Client: The target is a DUF2007 domain-containing protein from Pseudomonadota: MRTVYEASNSIEAHILQGFLMQEGIATQVVGAYLQGGMGELPAQGFVRLLVGEDDYERARAAIARWEAASPLP

The starting minibinder is: MSEKLKKIISKAEEFLKELVPSNKKLSEALEEHKEYVIKLFEEEGEDDEESKKQVVYLFQKTLINQYEKYKEKNN

This is the structural model for those sequences.
């Protein structure tokens, strides 16, 4: 498993995880569990998205398209 | 992340999956999804405005991407 994205919070991580899963990319969220369970770093740590090595490039491309999307005014 | 937020995100994702294959215009789908998310926050009693804004915004990004993908596949 390899880190493909560092999310600023759990909401972003889970929504992006859902997007990648819809792209057919198995994605794991790390940090949201540890941060929530420990309580000492709730807002300081990043939540990470992990994918398999074989999916890394495909996941990075999908994330780039997702980041470039802008809601219409 | 709270159980309320997990439930809201799960339901919003399911609605997004229904909208993408619809014949609705993207602008209409974006507005309907936004209104649904706001309704979900109200139903769960989640009044964090920052979380609501973030969920609305990030799902709109996702919806735009899925609409583009769906249109390309079916055109």
């Amino acid at each position: 498993m390899r880190t493909v994205y560092e999310a600023s919070n759990s909401i972003e991580a889970h929504i992006l995880q859902g997007f990648l899963m819809q792209e057919g990319i198995a994605t794991q969220v790390v940090g949201a569990y540890l941060q929530g369970g420990m309580g000492e770093l709730p807002a300081q740590g990043f939540v990470r998205l992990l994918v398999g090595e074989d999916d890394y490039e495909r996941a990075r491309a999908a994330i780039a398209r997702w980041e470039a999307a802008s809601p219409l005014p | 992340m709270s159980e309320k937020l997990k439930k809201i995100i799960s339901k919003a994702e399911e609605f997004l999956k229904e909208l993408v294959p619809s014949n609705k215009k993207l602008s209409e789908a974006l507005e309907e999804h936004k209104e649904y998310v706001i309704k979900l926050f109200e139903e769960e009693g989640e009044d964090d405005e920052e979380s609501k804004k973030q969920v609305v915004y990030l799902f709109q990004k996702t919806l735009i991407n899925q609409y583009e993908k769906y249109k390309e596949k079916n055109n």

Consultant: All structures and effects on binding here are computed, not measured.

Client: The first step changes the binder's I to L at position 9, L to F at 26, Q to N at 54 and K to M at 61. Binder K61 hydrogen-bonds to the target backbone at W66, E67 and A69. Is affinity gained?

Consultant: No, predicted affinity falls sharply, and no reliable complex emerges. Losing lysine's bonds may contribute. The starting design remains the baseline, which only an improvement replaces.

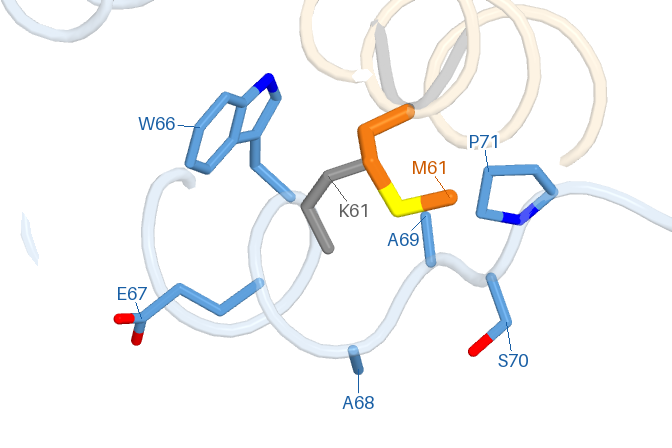
K to M at position 61, overlaid on the baseline pose, with the old side chain gray, the new orange, and target residues W66 to P71 blue. Only one of the repeated predictions is pictured each time, with dashes for its possible hydrogen bonds; only those that persist from model to model count as bonds in the text.

Client: Next come K to A at position 17, L to F at 58 and E to Q at 68. Position 17 touches target Q22, and 58 touches target E12, I15 and W66. Is this variant worse?

Consultant: No, it is predicted to be equivalent. Alanine hardly reaches Q22, while phenylalanine keeps leucine's partners, suggesting room for a ring.

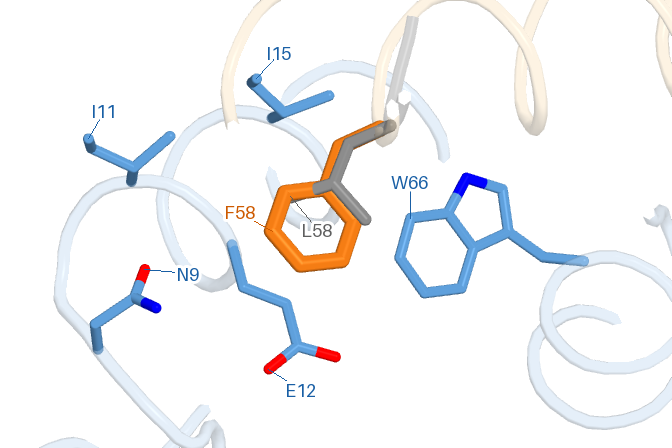
L to F at position 58, beside target E12, I15 and W66.

Client: Take F to D at position 59, K to L at 61, I to K at 64 and Q to Y at 66. Their target contacts include I15, W66, P71 and Q22, respectively. Is the effect positive, negative or null?

Consultant: Strongly negative in the prediction, with no dependable binding pose. Putting charges on nonpolar contacts while removing hydrogen bonds is plausibly too costly.

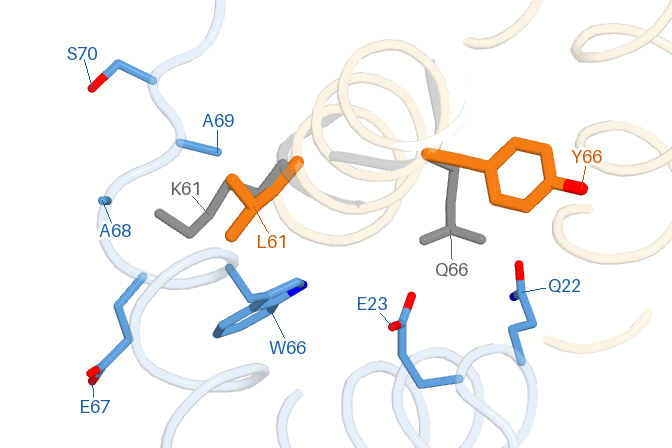
K to L at position 61 and Q to Y at 66, overlaid on the baseline pose near target Q22 and W66.

Client: Do L to T at position 5, E to K at 13 and F to V at 59 raise affinity? The originals respectively touch target I11, graze G18 and Q22, and touch I15.

Consultant: No, they reduce predicted affinity. Threonine keeps I11 and lysine meets G18, but valine only brushes I15. Thinner coverage of that hydrophobic residue may be responsible.

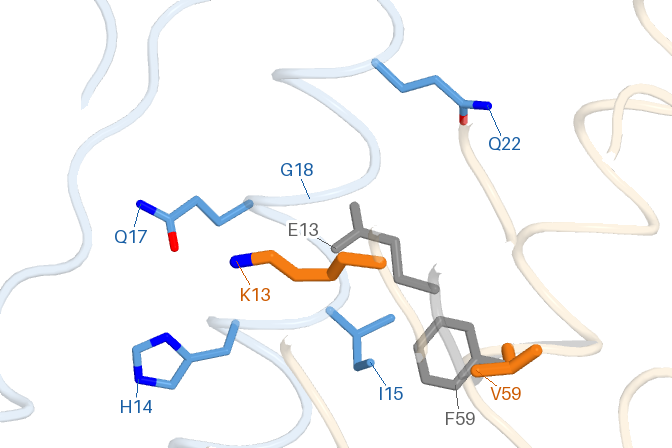
E to K at position 13 and F to V at 59, near target I15 and G18.

Client: Is L to M at position 30, which has no stable target contact, worse than the baseline?

Consultant: No, modelled binding is equivalent. Methionine reaches target P71, apparently adding little.

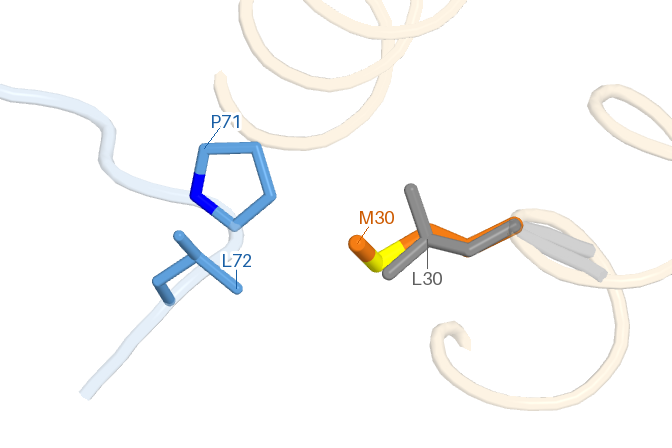
L to M at position 30, beside target P71 and L72.

Client: What is the effect of Q to I at position 66? Glutamine lies against target F19 and hydrogen-bonds to Q22.

Consultant: Strongly negative, as computed, with no convincing complex. Isoleucine loses that bond, and its branching near the backbone may fit this helical site poorly.

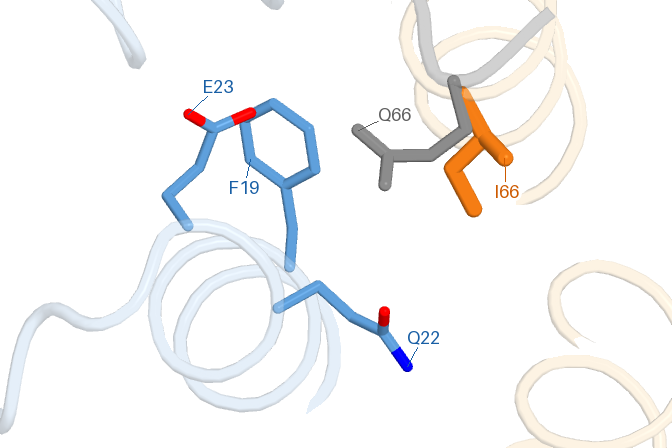
Q to I at position 66, beside target F19, Q22 and E23.

Client: Is there a gain from L to M at position 5, L to A at 16, L to Q at 26 and K to N at 69? Binder K69 forms a salt bridge with target E23.

Consultant: No, expected affinity is about unchanged. Asparagine hydrogen-bonds to E23, perhaps standing in for the bridge.

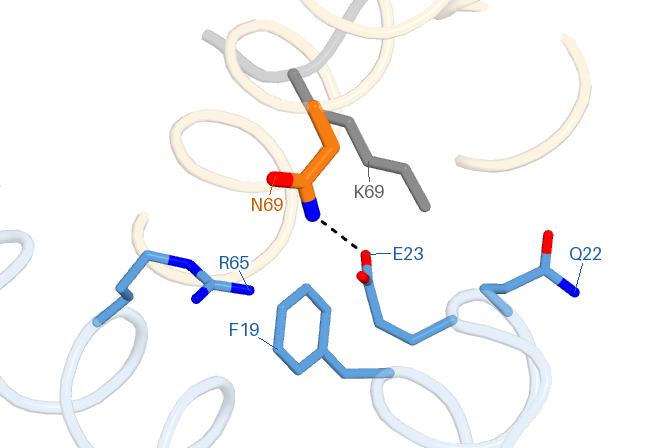
K to N at position 69, near target E23.

Client: Is K to R at position 61 worse? That lysine bonds to the target backbone.

Consultant: No, predicted binding is equivalent. Arginine lacks those bonds but still rests against target W66, E67 and A69, so a long, positive side chain may suffice.

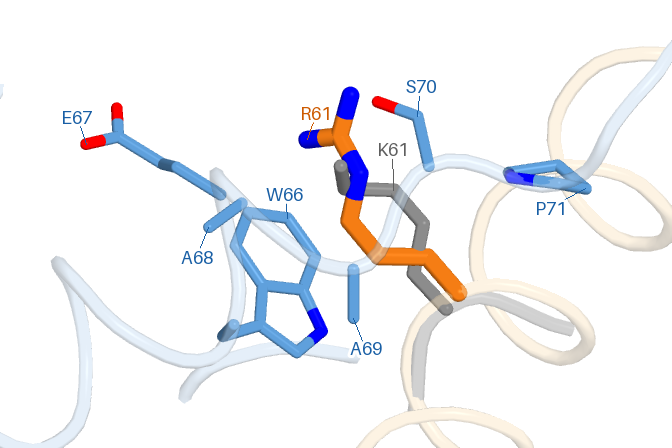
K to R at position 61, near target W66, E67 and A69.

Client: Is Y to R at position 57 positive, negative or null? Tyrosine sits against target P71.

Consultant: Positive for predicted affinity, so this becomes the baseline. Arginine only grazes P71, and the contacts don't explain the gain.

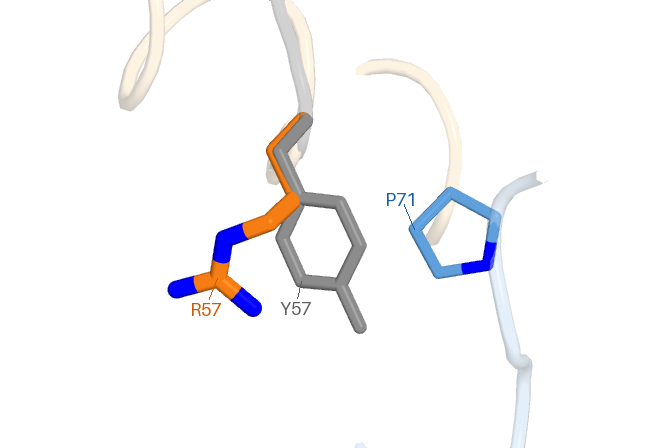
Y to R at position 57, beside target P71.

Client: Do L to E at position 5, I to L at 9 and K to L at 17 increase affinity? On the target, the first two touch I11, the second also I15, and the third Q22.

Consultant: Yes, predicted affinity improves, and all three carry forward. Contact with I11 fades, the leucines keep I15 and Q22, and binder Q60 gains a hydrogen bond to target L72's backbone. The binder may settle better, though no single mutation can be credited.

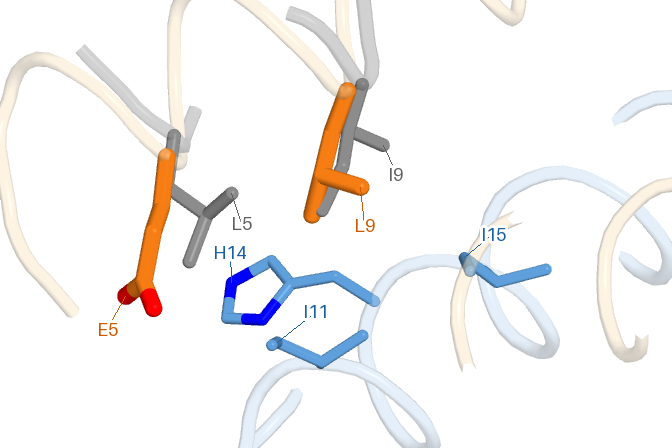
I to L at position 9 and L to E at 5, near target I11 and I15.

Client: Consider Q to E at position 54, T to I at 62, Q to N at 66 and E to Y at 68. The first three hydrogen-bond to target N9, W66 and Q22, respectively. Is this variant worse?

Consultant: Yes, it is predicted to be far worse. Asparagine keeps its bond, but the other two vanish, and binder E54 approaches target E12. Charge repulsion and the lost bonds probably contribute.

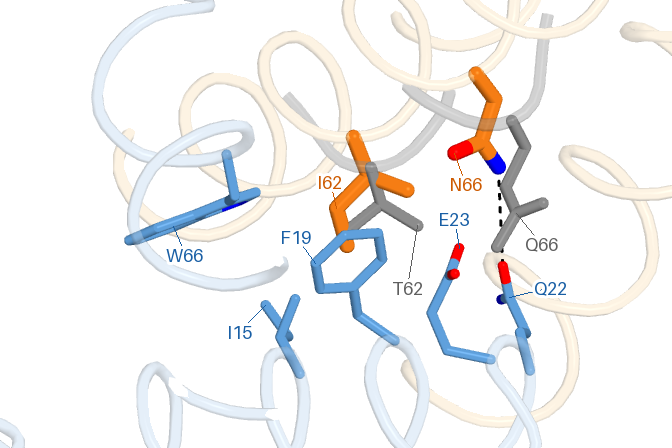
T to I at position 62 and Q to N at 66, near target F19, Q22 and W66.

Client: What effect follows M to Y at position 1, E to D at 5, L to F at 30 and I to T at 64? Binder M1 covers target S10, I11 and H14, while positions 30 and 64 touch target L72 and A69.

Consultant: A strongly negative one, computationally, with no trustworthy pose. Rigid rings may fit poorly where more flexible chains sit.

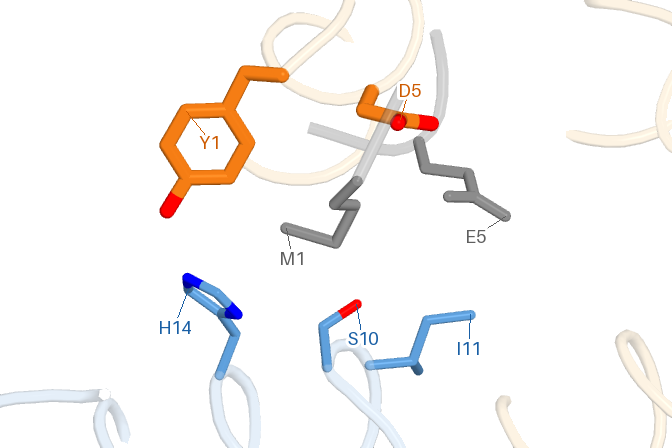
M to Y at position 1 and E to D at 5, overlaid on the baseline pose near target S10, I11 and H14.

Client: Is affinity gained with R to K at position 57, F to K at 59, Q to R at 60 and I to M at 64? Their target partners include P71, I15, L72 and A69, respectively.

Consultant: No, modelled affinity drops steeply, and the binder's placement is uncertain. A charge against hydrophobic I15 is one suspect.

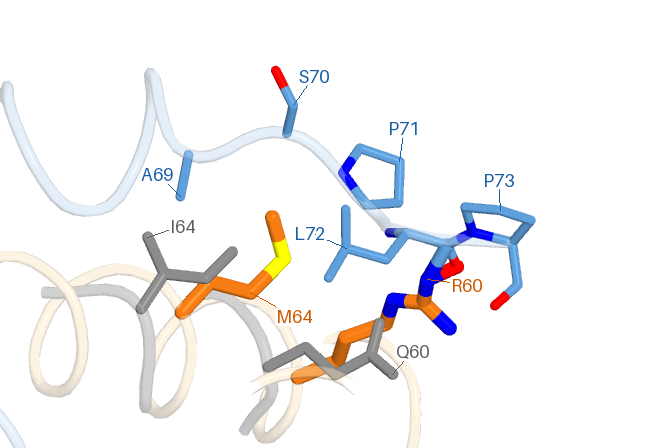
I to M at position 64 and Q to R at 60, near target A69, P71 and L72.

Client: Now E to P at position 3, A to K at 29, E to I at 46 and Q to L at 66. Only the glutamine steadily contacts the target, bonding to Q22. Is this worse?

Consultant: No, it is predicted to bind better, and all four join the baseline. Leucine nestles against target F19 and Q22, perhaps suiting the helix better than isoleucine. The others make no lasting contact but may still contribute.

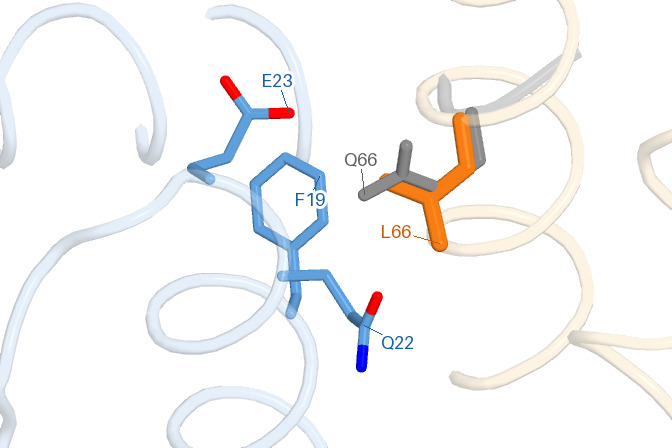
Q to L at position 66, beside target F19 and Q22.

Client: Are K to S at position 25, K to R at 34 and S to L at 51 together positive, negative or null? Only the serine even grazes the target, at I11.

Consultant: Essentially null, by prediction. Arginine reaches target L72 and leucine meets I11, but these contacts may be too peripheral to matter.

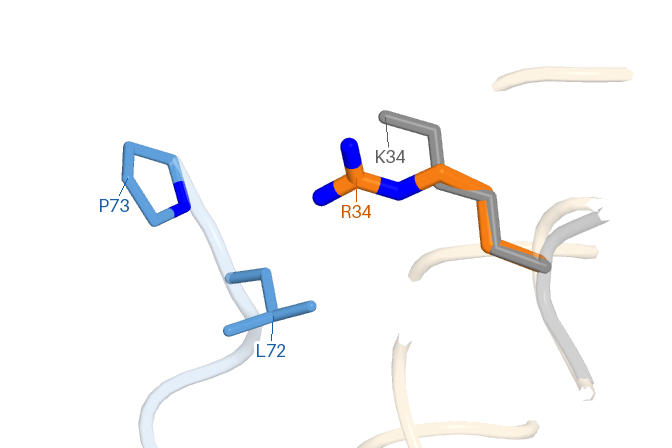
K to R at position 34, near target L72 and P73.

Client: Do M to Y at position 1, L to T at 17, R to L at 57 and Q to L at 60 bring a gain? Their target partners include H14, Q22, P71 and L72, respectively.

Consultant: No, computed affinity falls greatly, leaving no credible pose. Leucine's side chain cannot bond to L72's backbone, and tyrosine is again a suspect, but neither is isolated.

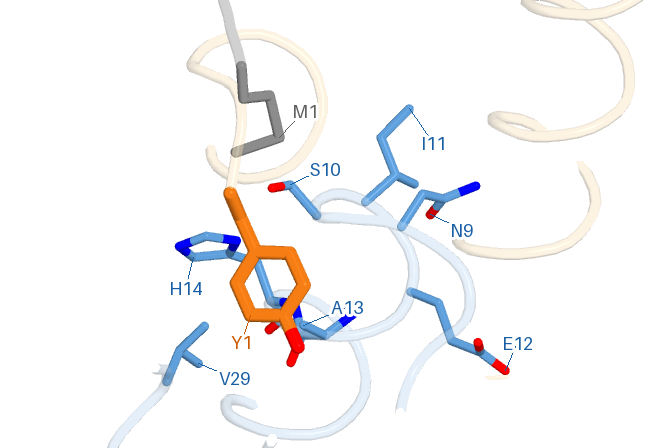
M to Y at position 1, overlaid on the baseline pose near target S10, I11 and H14.

Client: Is K to E at position 73, which lacks a stable target contact, worse?

Consultant: No, expected binding is equivalent. Glutamate also stays clear, presumably too distant for its charge to matter.

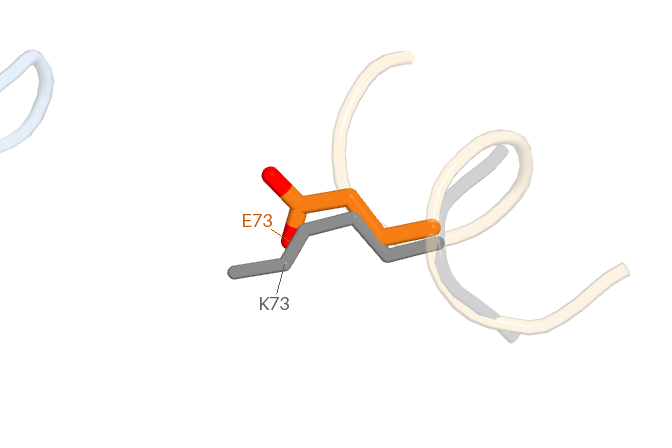
K to E at position 73, with no target residue close enough to draw.

Client: What is the effect of Q to M at position 54? Glutamine hydrogen-bonds to target N9 and touches I11.

Consultant: About null, as modelled. Methionine lies against both, so packing may compensate for the bond.

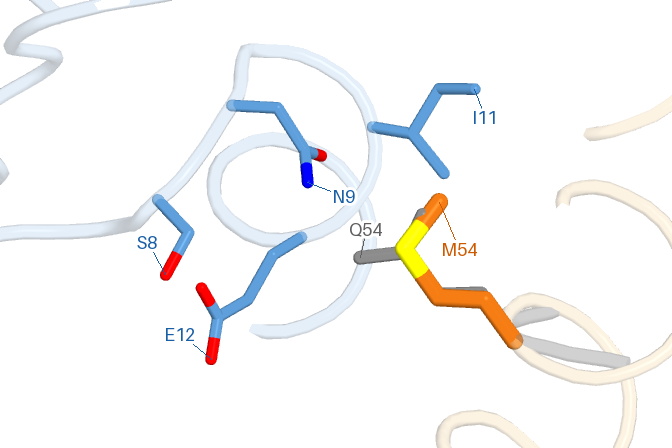
Q to M at position 54, beside target N9 and I11.

Client: Do L to V at position 58, F to Y at 59 and I to P at 64 raise affinity? Together they touch target E12, I15, W66 and A69.

Consultant: No, predicted affinity is much lower, with no well-defined complex. Proline probably disrupts the main binding helix, though the other mutations may also hurt.

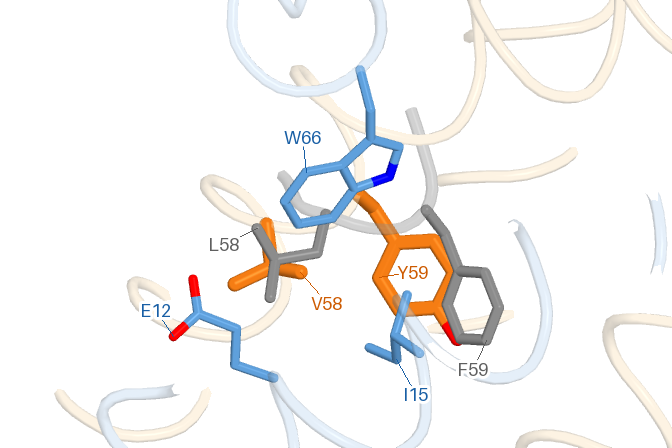
L to V at position 58 and F to Y at 59, overlaid on the baseline pose near target E12, I15 and W66.

Client: Which design comes out best?

Consultant: The baseline carrying P3, E5, L9, L17, K29, I46, R57 and L66, predicted to bind far better than the start: MSPKEKKILSKAEEFLLELVPSNKKLSEKLEEHKEYVIKLFEEEGIDDEESKKQVVRLFQKTLINLYEKYKEKNN

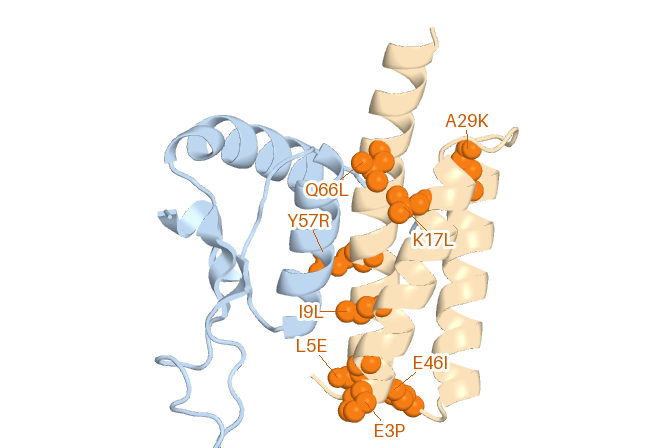
The final complex, with the target pale blue, the binder pale orange and side chains differing from the start as orange spheres.

Client: What does this target want from a binder?

Consultant: The predictions favor an interface carried by the binder's third helix. Large hydrophobic residues at 58 and 59 cover target I15, T62 hydrogen-bonds to target W66, and leucine at 66 meets target F19 and Q22. Binder Q60, K61 and N65 bond to the target backbone, with arginine tolerated at 61 and preferred over tyrosine at 57. Position 54 accepts glutamine or methionine, and 69 lysine or asparagine. Outside that helix, binder M1, L9 and L17 add nonpolar contacts.

The predictions argue directly against isoleucine at 66. Less certainly, because these come with other mutations, they disfavor small or charged residues at 59, tyrosine at 1, nonpolar replacements at 61 or 62, proline at 64, and an acid at 54 near target E12.